# An antibody Fv against an Mrr domain-containing protein

The surface that concerns us belongs to a bacterial type IV restriction endonuclease Mrr domain-containing protein. The antibody Fv covered the end of a helix near its N terminus, a highly charged loop, and a helix and strand near its C terminus, along with parts of neighbouring strands.

Target sequence: MSKHESWRTRQYWKEVGGLLIEEFYAVRRSDKNNTAGRHIDGVIVLGEKEQIAKSSVYDLQGKDIIVIQTKASRLGMYLMGQAFFSRELMKRFKPNSIRVVAICKQSDVEMEKLCAEHNIQVVVIPDK

Starting Fv: VH: QITLKESGPTLVKPTQTLTLTCTFSGFDGPPSLIVMSWIRQPPGKALEWLASILTERYKFYNPSLKSRLTVTKDTSKNQVVLTMTNMDPVDTATYYCARLIKGAFAYWGQGTLVTVSS VL: DIQMTQSPSSLSTSVGDRVTITCRASQDIGYNLAWYQQKPGKAPKLLIYDADKLQSGVASRFSGSGSGTDFTFTISSLQPEDVATYFCQQNRFDIATFGQGTKLEIK

Structure prediction before any mutation:
């Protein structure tokens, strides 16, 4: 995550609370199994004490989580694809519920319609 | 200089629709992250949360009252509007707007008493 | 859905005494619990959030503890200005519910 993406993710987290895990290591790299490592920009664990952590492992089973992907640009299909598939990747941790948030600098009417159809919440945070 | 102020009628007849407006100002940070809520309190009774709104696509209602409630937000005017249909004398209460932060209502308006009677 | 039960419903005690109020959630809410003070004719005032974090500008004699379903609010030494009704509140699943309140009076 860039400095501008991290700042936006933390602005959202300041309103929501809970445990923010930045750069959550969702898929471990394995050259043997032809698997790239995959990090999620942010995962909020609701009901946990307010703090920021960087962790490749956290017990998410039975937790209510928010999966966050962030771009410091207009809402586009790259961010939307990241958000969509991040939900799918996070199901392996067996949380109680998953909410998916795409954070962008500026929205797009047509892309917001697609996000709504796929239960992806769009959050707009402009530059300072 | 954070301010929240409720406005609207103080007397409503049974079956009428109540419309309340909350005007808010003085918050730091992106207006798009400000979650505003409506909470009521009947005289001498517990607080009851009614609705919360971030955007038109991201809002929540008290399940027991959902069919009677509509909440809207106009970020350009810093206003949140609550509409509650089919008012009844049991809906007599002080109505508050408040800002939700980290699961708690950190800032409250002073409230407006709405009386429902013939 | 999630019910909050406070105990006691009223309490009368002396200046300087330690006051304890409890709140029980019908389901596990983790640390997502807040405590409010309300004086007659006034809006509630947030005292404690995240179960045990003191809101800015709130006197240090107020504290909270607990997690999951059982929570405690404490005033370490009761002052005359603490006469009020106290409420707990949770916000799991974006649905807020409040306890019925505890009316605190001085003997």
């Amino acid at each position: 995550m860039s400095k501008h993406e991290s700042w936006r993710t933390r602005q959202y987290w300041k309103e929501v609370g809970g445990l923010l895990i930045e750069e959550f290591y969702a898929v471990r790299r394995s050259d043997k199994n032809n698997t790239a490592g995959r990090h999620i920009d942010g995962v909020i664990v609701l009901g946990e004490k307010e703090q920021i952590a960087k962790s490749s492992v956290y017990d998410l089973q039975g937790k209510d989580i928010i999966v966050i992907q962030t771009k410091a640009s207009r809402l586009g299909m790259y961010l939307m694809g990241q958000a969509f598939f991040s939900r799918e990747l996070m199901k392996r941790f067996k949380p109680n519920s998953i909410r998916v948030v795409a954070i962008c600098k500026q929205s797009d009417v047509e892309m917001e319609k697609l996000c709504a159809e796929h239960n992806i919440q769009v959050v707009v945070i402009p530059d300072k | 200089q954070i301010t929240l102020k409720e406005s609207g009628p103080t007397l409503v007849k049974p079956t009428q629709t109540l419309t309340l407006t909350c005007t808010f100002s003085g918050f730091d940070g992106p207006p798009s992250l400000i979650v505003m809520s409506w909470i009521r309190q009947p005289p001498g009774k517990a607080l009851e949360w009614l609705a919360s709104i971030l955007t038109e696509r991201y809002k929540f209602y008290n399940p027991s009252l959902k069919s009677r409630l509509t909440v809207t937000k106009d970020t350009s005017k810093n206003q949140v509007v609550l509409t509650m249909t089919n008012m009844d004398p049991v809906d007599t209460a002080t109505y508050y707007c408040a800002r939700l932060i980290k699961g708690a209502f950190a800032y409250w308006g002073q409230g407006t008493l709405v009386t429902v009677s013939s | 859905d999630i019910q909050m039960t406070q105990s006691p419903s009223s309490l009368s005690t002396s200046v300087g005494d330690r006051v304890t109020i409890t709140c029980r959630a019908s389901q596990d809410i983790g640390y997502n619990l807040a405590w409010y003070q309300q004086k007659p004719g006034k809006a509630p005032k947030l005292l404690i959030y995240d179960a045990d974090k003191l809101q800015s500008g709130v006197a240090s004699r107020f504290s909270g503890s607990g997690s999951g379903t059982d929570f405690t609010f404490t005033i370490s030494s009761l002052q005359p200005e603490d006469v009020a009704t106290y409420f707990c509140q949770q916000n799991r699943f974006d649905i807020a519910t409040f306890g019925q309140g505890t009316k605190l009076e001085i003997k």

The structures and binding effects described here were predicted by a model, and none should be taken as an experimental result.

Numbering is sequential along each chain and follows no antibody scheme. Antibody residues are marked heavy or light, and all others are the target's. Each mutant was made from the running best and compared with it, beginning with the starting Fv.

## The target's helices

We begin in CDR-H2 with heavy R57Y, which increased predicted affinity greatly. The arginine had rested against target A116. The tyrosine kept that contact and also reached target E112, a turn away on the same helix, while heavy P30 picked up target P126. An aromatic ring probably covered this helical face better than a flexible, charged chain did. This mutant became the running best.

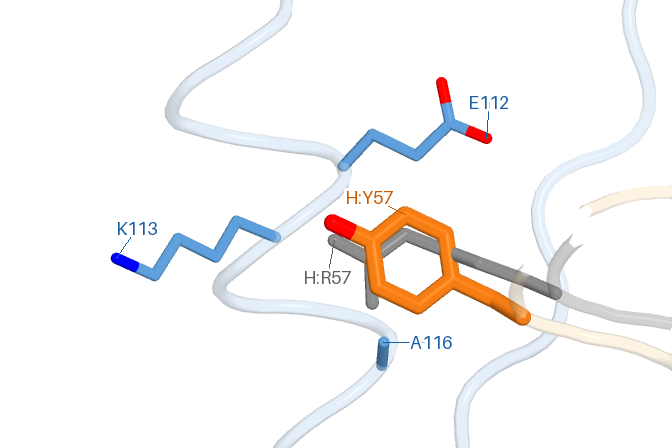
Heavy R57Y, with the old side chain in gray, the new one in orange, and target E112, K113 and A116 in blue. Only one of the repeated predictions is pictured each time, with dashes for its possible hydrogen bonds; a bond that most other predictions lack is treated as absent in the text.

The next mutant combined heavy L33K, light D52W and light K53Y, and predicted affinity decreased sharply. The leucine had nestled among target Q11, Y12, E15 and I125, while light D52 and K53 had formed salt bridges with target K49 and E50, respectively. The mutant could not be placed reliably on the target, so we can only suspect that adding a charge at a packed site and removing the ion pairs was costly.

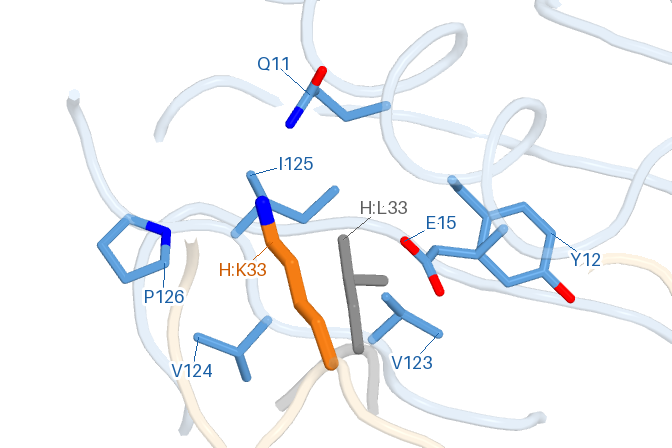
Heavy L33K, laid onto the earlier design's pose, with target Q11, Y12, E15 and V123 through P126.

With heavy G103Q, in CDR-H3, predicted affinity increased. Glycine had only grazed target V16, whereas glutamine hydrogen-bonded to its backbone. Next door, heavy K102 exchanged its packing on V16 for a hydrogen bond to the backbone of target K14. Helix ends often expose backbone carbonyls, which may explain why a long hydrogen-bond donor suited this spot. The substitution joined heavy Y57 in the running best.

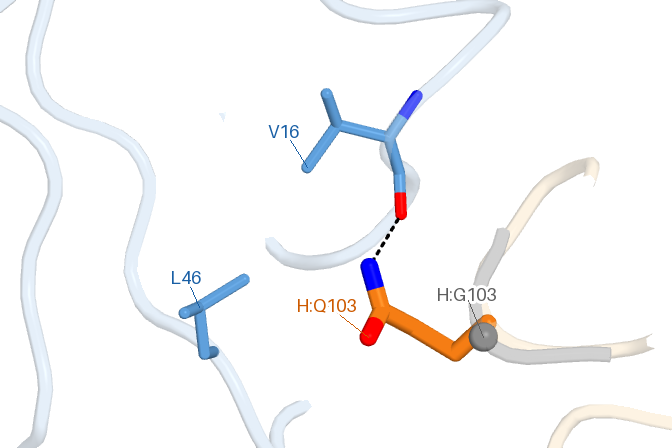
Heavy G103Q beside target V16 and L46.

## The strands, the helix end and the charged loop

Heavy Y58L, heavy Q103T and light D50N together decreased predicted affinity. The leucine stayed against target Q121 but lost the tyrosine's hydrogen bond and packing with target R99. The shorter threonine no longer bonded to V16, and heavy K102 lost its bond to K14. The asparagine gave up the aspartate's hydrogen bond to the E50 backbone. Undoing the glutamine's work plausibly contributed, although the substitutions were not separated.

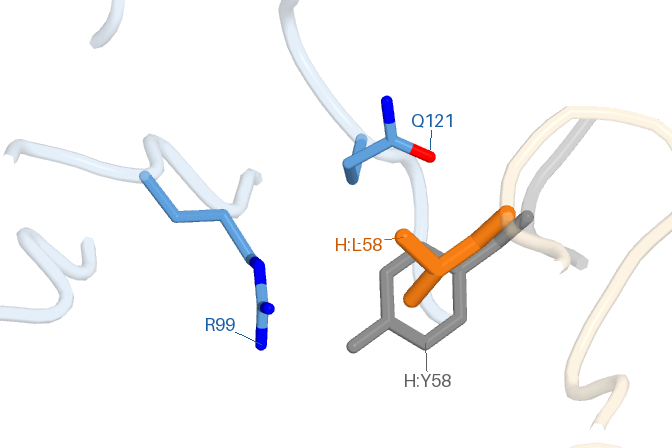
Heavy Y58L with target R99 and Q121.

Heavy Y58W, heavy K102H and light Y31A brought a large decrease in predicted affinity. Tryptophan still lay against target R99 and Q121, without the hydrogen bond. Histidine preserved the lysine's bonds to the helix backbone, but offered target E50 a hydrogen bond in place of a salt bridge. Alanine kept the backbone bond to target G47 and lost the ring's packing on E48 and K49. A looser hold on the charged loop seemed a likely cause.

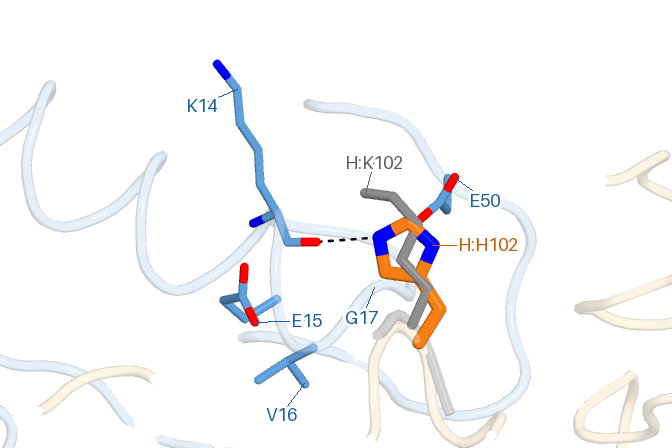
Heavy K102H with target K14 through G17 and E50.

What about heavy K102V on its own? Predicted affinity decreased steeply. Valine retained the backbone-to-backbone bond with target E15 and still touched G17 and E50, but the salt bridge to E50 and the hydrogen bond to the K14 backbone were gone. Here we can assign the loss to one position. Lysine's length and charged tip apparently tied the helix end to the loop in a way that a short hydrophobic group could not.

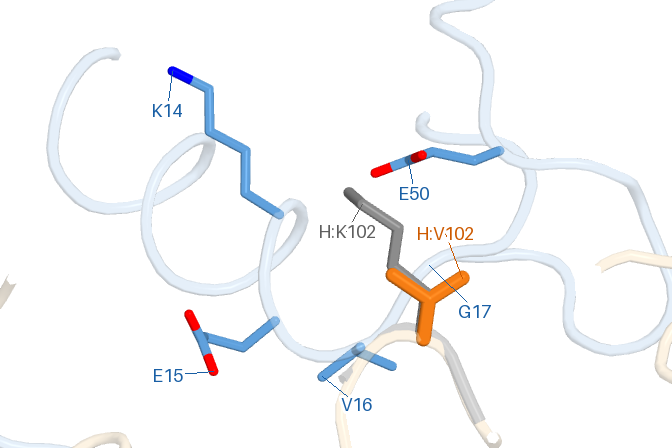
Heavy K102V against target K14 through G17 and E50.

For heavy L33Y with light D50N and light D52T, predicted affinity decreased. The tyrosine held on to target E15 and I125 but left Q11 and Y12, and the threonine lost the salt bridge to target K49. The asparagine bonded to the backbone of E48 as well as E50, and heavy Y57 reached target K113. Those gains seemingly fell short of offsetting the poorer packing, the missing charge pair, or both.

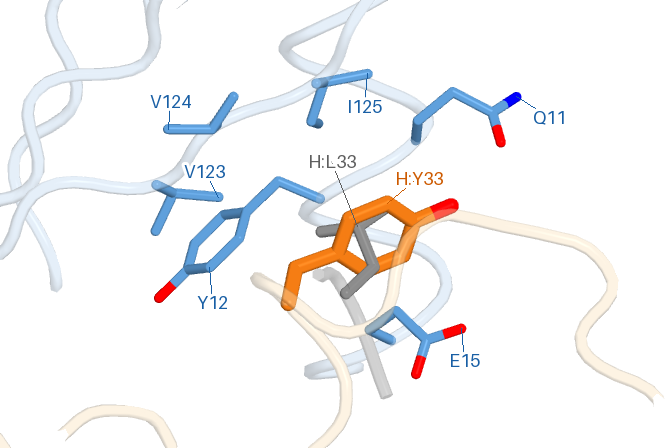
Heavy L33Y among target Q11, Y12, E15 and V123 through I125.

## Around target R99 and Q121

Heavy Y58F left predicted affinity essentially unchanged. Removing the hydroxyl removed the hydrogen bond to target R99, while the ring stayed against R99 and Q121. That bond therefore seemed to be worth little, as often happens when water can satisfy the same groups. The running best kept its tyrosine.

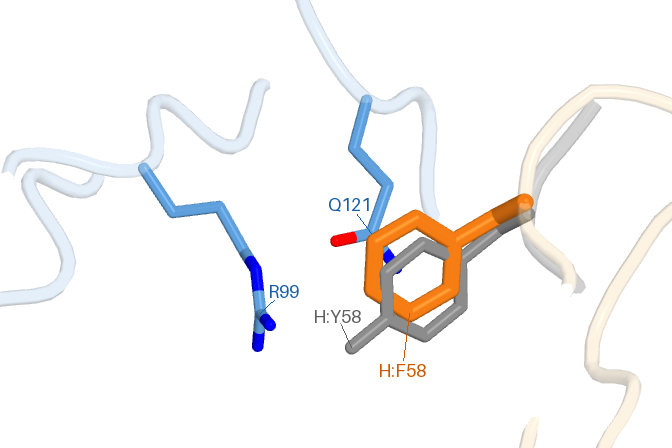
Heavy Y58F next to target R99 and Q121.

When heavy Y58F came with heavy L54P and heavy I101Q, predicted affinity again held about level. Proline settled on target Q121, glutamine hydrogen-bonded to target E15, and the phenylalanine left R99 to lie along A116, N119, I120 and Q121. Meanwhile, heavy Y57 traded A116 for K113, and heavy K102 lost its packing on G17 and E50. Gains and losses may have cancelled, and nothing was carried forward.

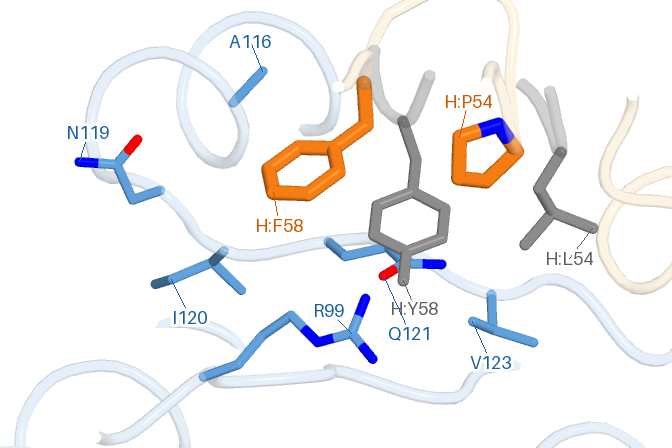
Heavy Y58F and heavy L54P with target R99, A116, N119, I120, Q121 and V123.

## The light chain and CDR-H3

Combining heavy R99S, heavy Q103L and light Y31D decreased predicted affinity greatly. No dependable model of the complex emerged, so we have only the old contacts to reason from. Heavy R99 had formed a salt bridge with target E15, and heavy Q103 had bonded to the V16 backbone, roles that the new side chains could not fill. The aspartate would also have put a negative charge near target E48. Any of these could have hurt.

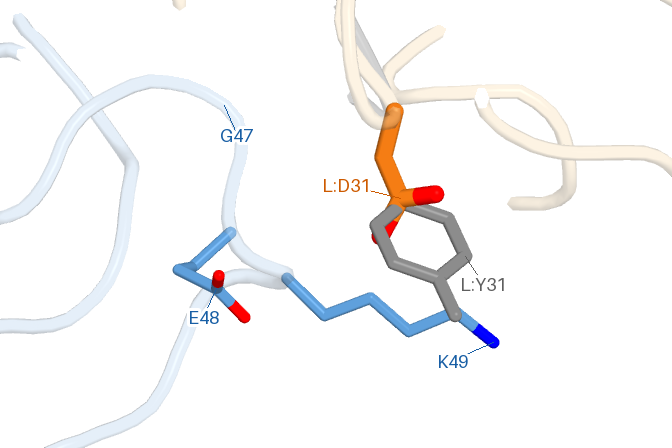
Light Y31D, laid onto the earlier design's pose, with target G47, E48 and K49.

Light I95T, in CDR-L3, made no appreciable difference to predicted affinity. Neither isoleucine nor threonine had a lasting contact with the target, which fitted the neutral result. The running best stayed as it was.

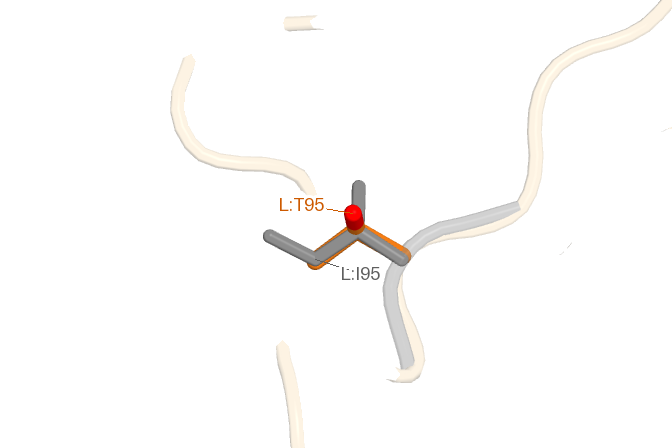
Light I95T, with no target residue near enough to be drawn.

Heavy F60Y, light Y31W and light Y49F produced a decrease in predicted affinity. Either ring at heavy position 60 merely brushed target R99. The tryptophan kept the tyrosine's contacts with target G47, E48 and K49 and added packing on G47, while light F49 lost only a faint contact with E50. The contacts did not explain this decrease.

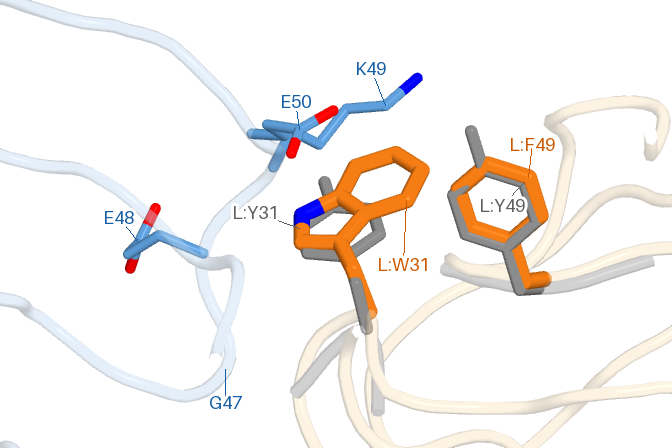
Light Y31W and light Y49F beside target G47 through E50.

With heavy L33W, heavy K102R and light Y31Q, predicted affinity decreased sharply. The mutant's position on the target was too uncertain to read new contacts. Tryptophan may have been too bulky for the leucine's site, and glutamine may have covered target E48 and K49 less well than a ring. Arginine kept the lysine's charge in a different shape, but we cannot tell how it would have fared alone.

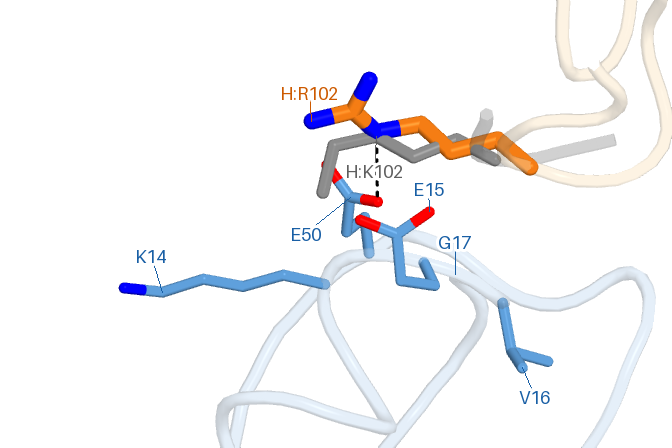
Heavy K102R with target K14 through G17 and E50.

## CDR-H2 and the charged loop

Heavy Y58Q, heavy K102A and light G30H also gave a large decrease in predicted affinity. Glutamine hydrogen-bonded to target Q121 but left R99, and histidine leaned on target G47. Alanine retained only the backbone bond to E15, losing the lysine's contacts with K14, G17 and E50. Given what valine alone had done there, removing the lysine was probably the main cost.

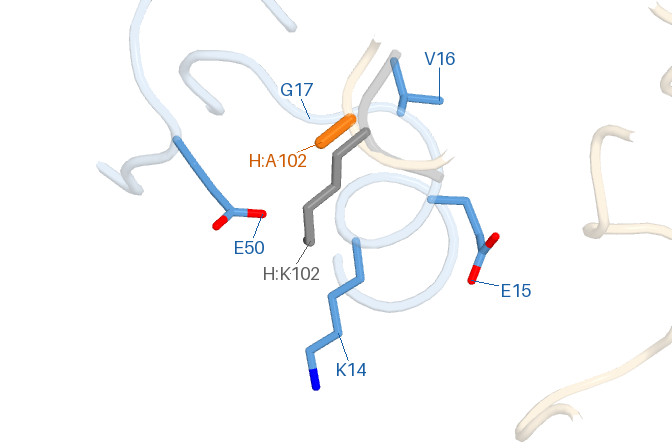
Heavy K102A facing target K14 through G17 and E50.

Heavy T55N, heavy Y58V and light Y49V together increased predicted affinity. Where threonine had made no stable contact, asparagine hydrogen-bonded to the backbone of target V122. Heavy V58 kept Q121 and let go of R99, and light V49 lost a marginal contact with E50. Elsewhere, heavy Y57 reached K113, light Y31 left E48, and light D50 settled against K49 while coming close to the like-charged E50. The new bond to the strand offered a plausible explanation, but no mutant isolated it. All three substitutions were carried forward.

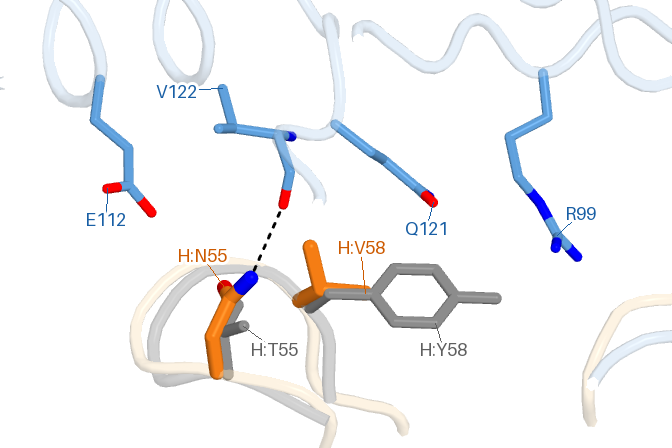
Heavy Y58V and heavy T55N with target R99, E112, Q121 and V122.

## The whole interface

That mutant was the best overall. It carried heavy T55N, R57Y, Y58V and G103Q with light Y49V, and its predicted affinity was far higher than that of the starting Fv, with a confidently modelled interface.

Final Fv: VH: QITLKESGPTLVKPTQTLTLTCTFSGFDGPPSLIVMSWIRQPPGKALEWLASILNEYVKFYNPSLKSRLTVTKDTSKNQVVLTMTNMDPVDTATYYCARLIKQAFAYWGQGTLVTVSS VL: DIQMTQSPSSLSTSVGDRVTITCRASQDIGYNLAWYQQKPGKAPKLLIVDADKLQSGVASRFSGSGSGTDFTFTISSLQPEDVATYFCQQNRFDIATFGQGTKLEIK

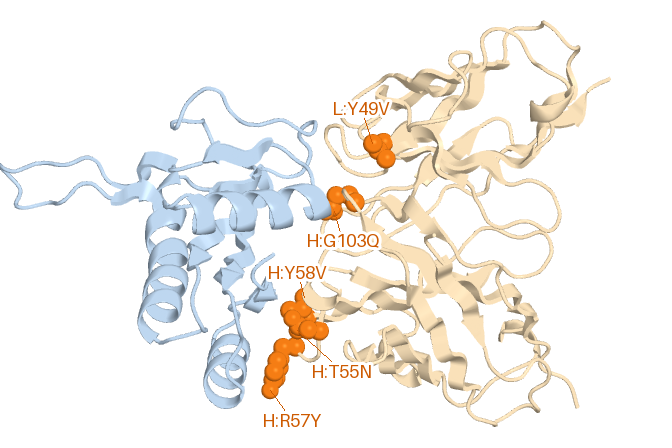
The final complex, with the target in pale blue, the binder in pale orange and the side chains that differ from the start as orange spheres.

So what did this target want from a binder? The predictions most clearly favored lysine at heavy 102, linking the helix end to target E50, tyrosine at heavy 57 across E112, K113 and A116, and glutamine at heavy 103, reaching the V16 backbone. They also favored asparagine at heavy 55, bonded to the V122 backbone, though only as part of a combination.

With less certainty, they favored keeping a medium-sized hydrophobic leucine at heavy 33, tyrosine at light 31, and complementary charges: heavy R99 opposite target E15, light D52 opposite K49 and light K53 opposite E50. Light R92 and D94 paired with target D64 and R99 but were never varied. Heavy 58 could do without its hydroxyl and, in one combination, its ring, while light 95 tolerated threonine.

Above all, the predictions argued against removing the long, positive side chain at heavy 102. They also disfavored combinations that put charge or bulk at heavy 33 or broke the salt bridges to the charged loop.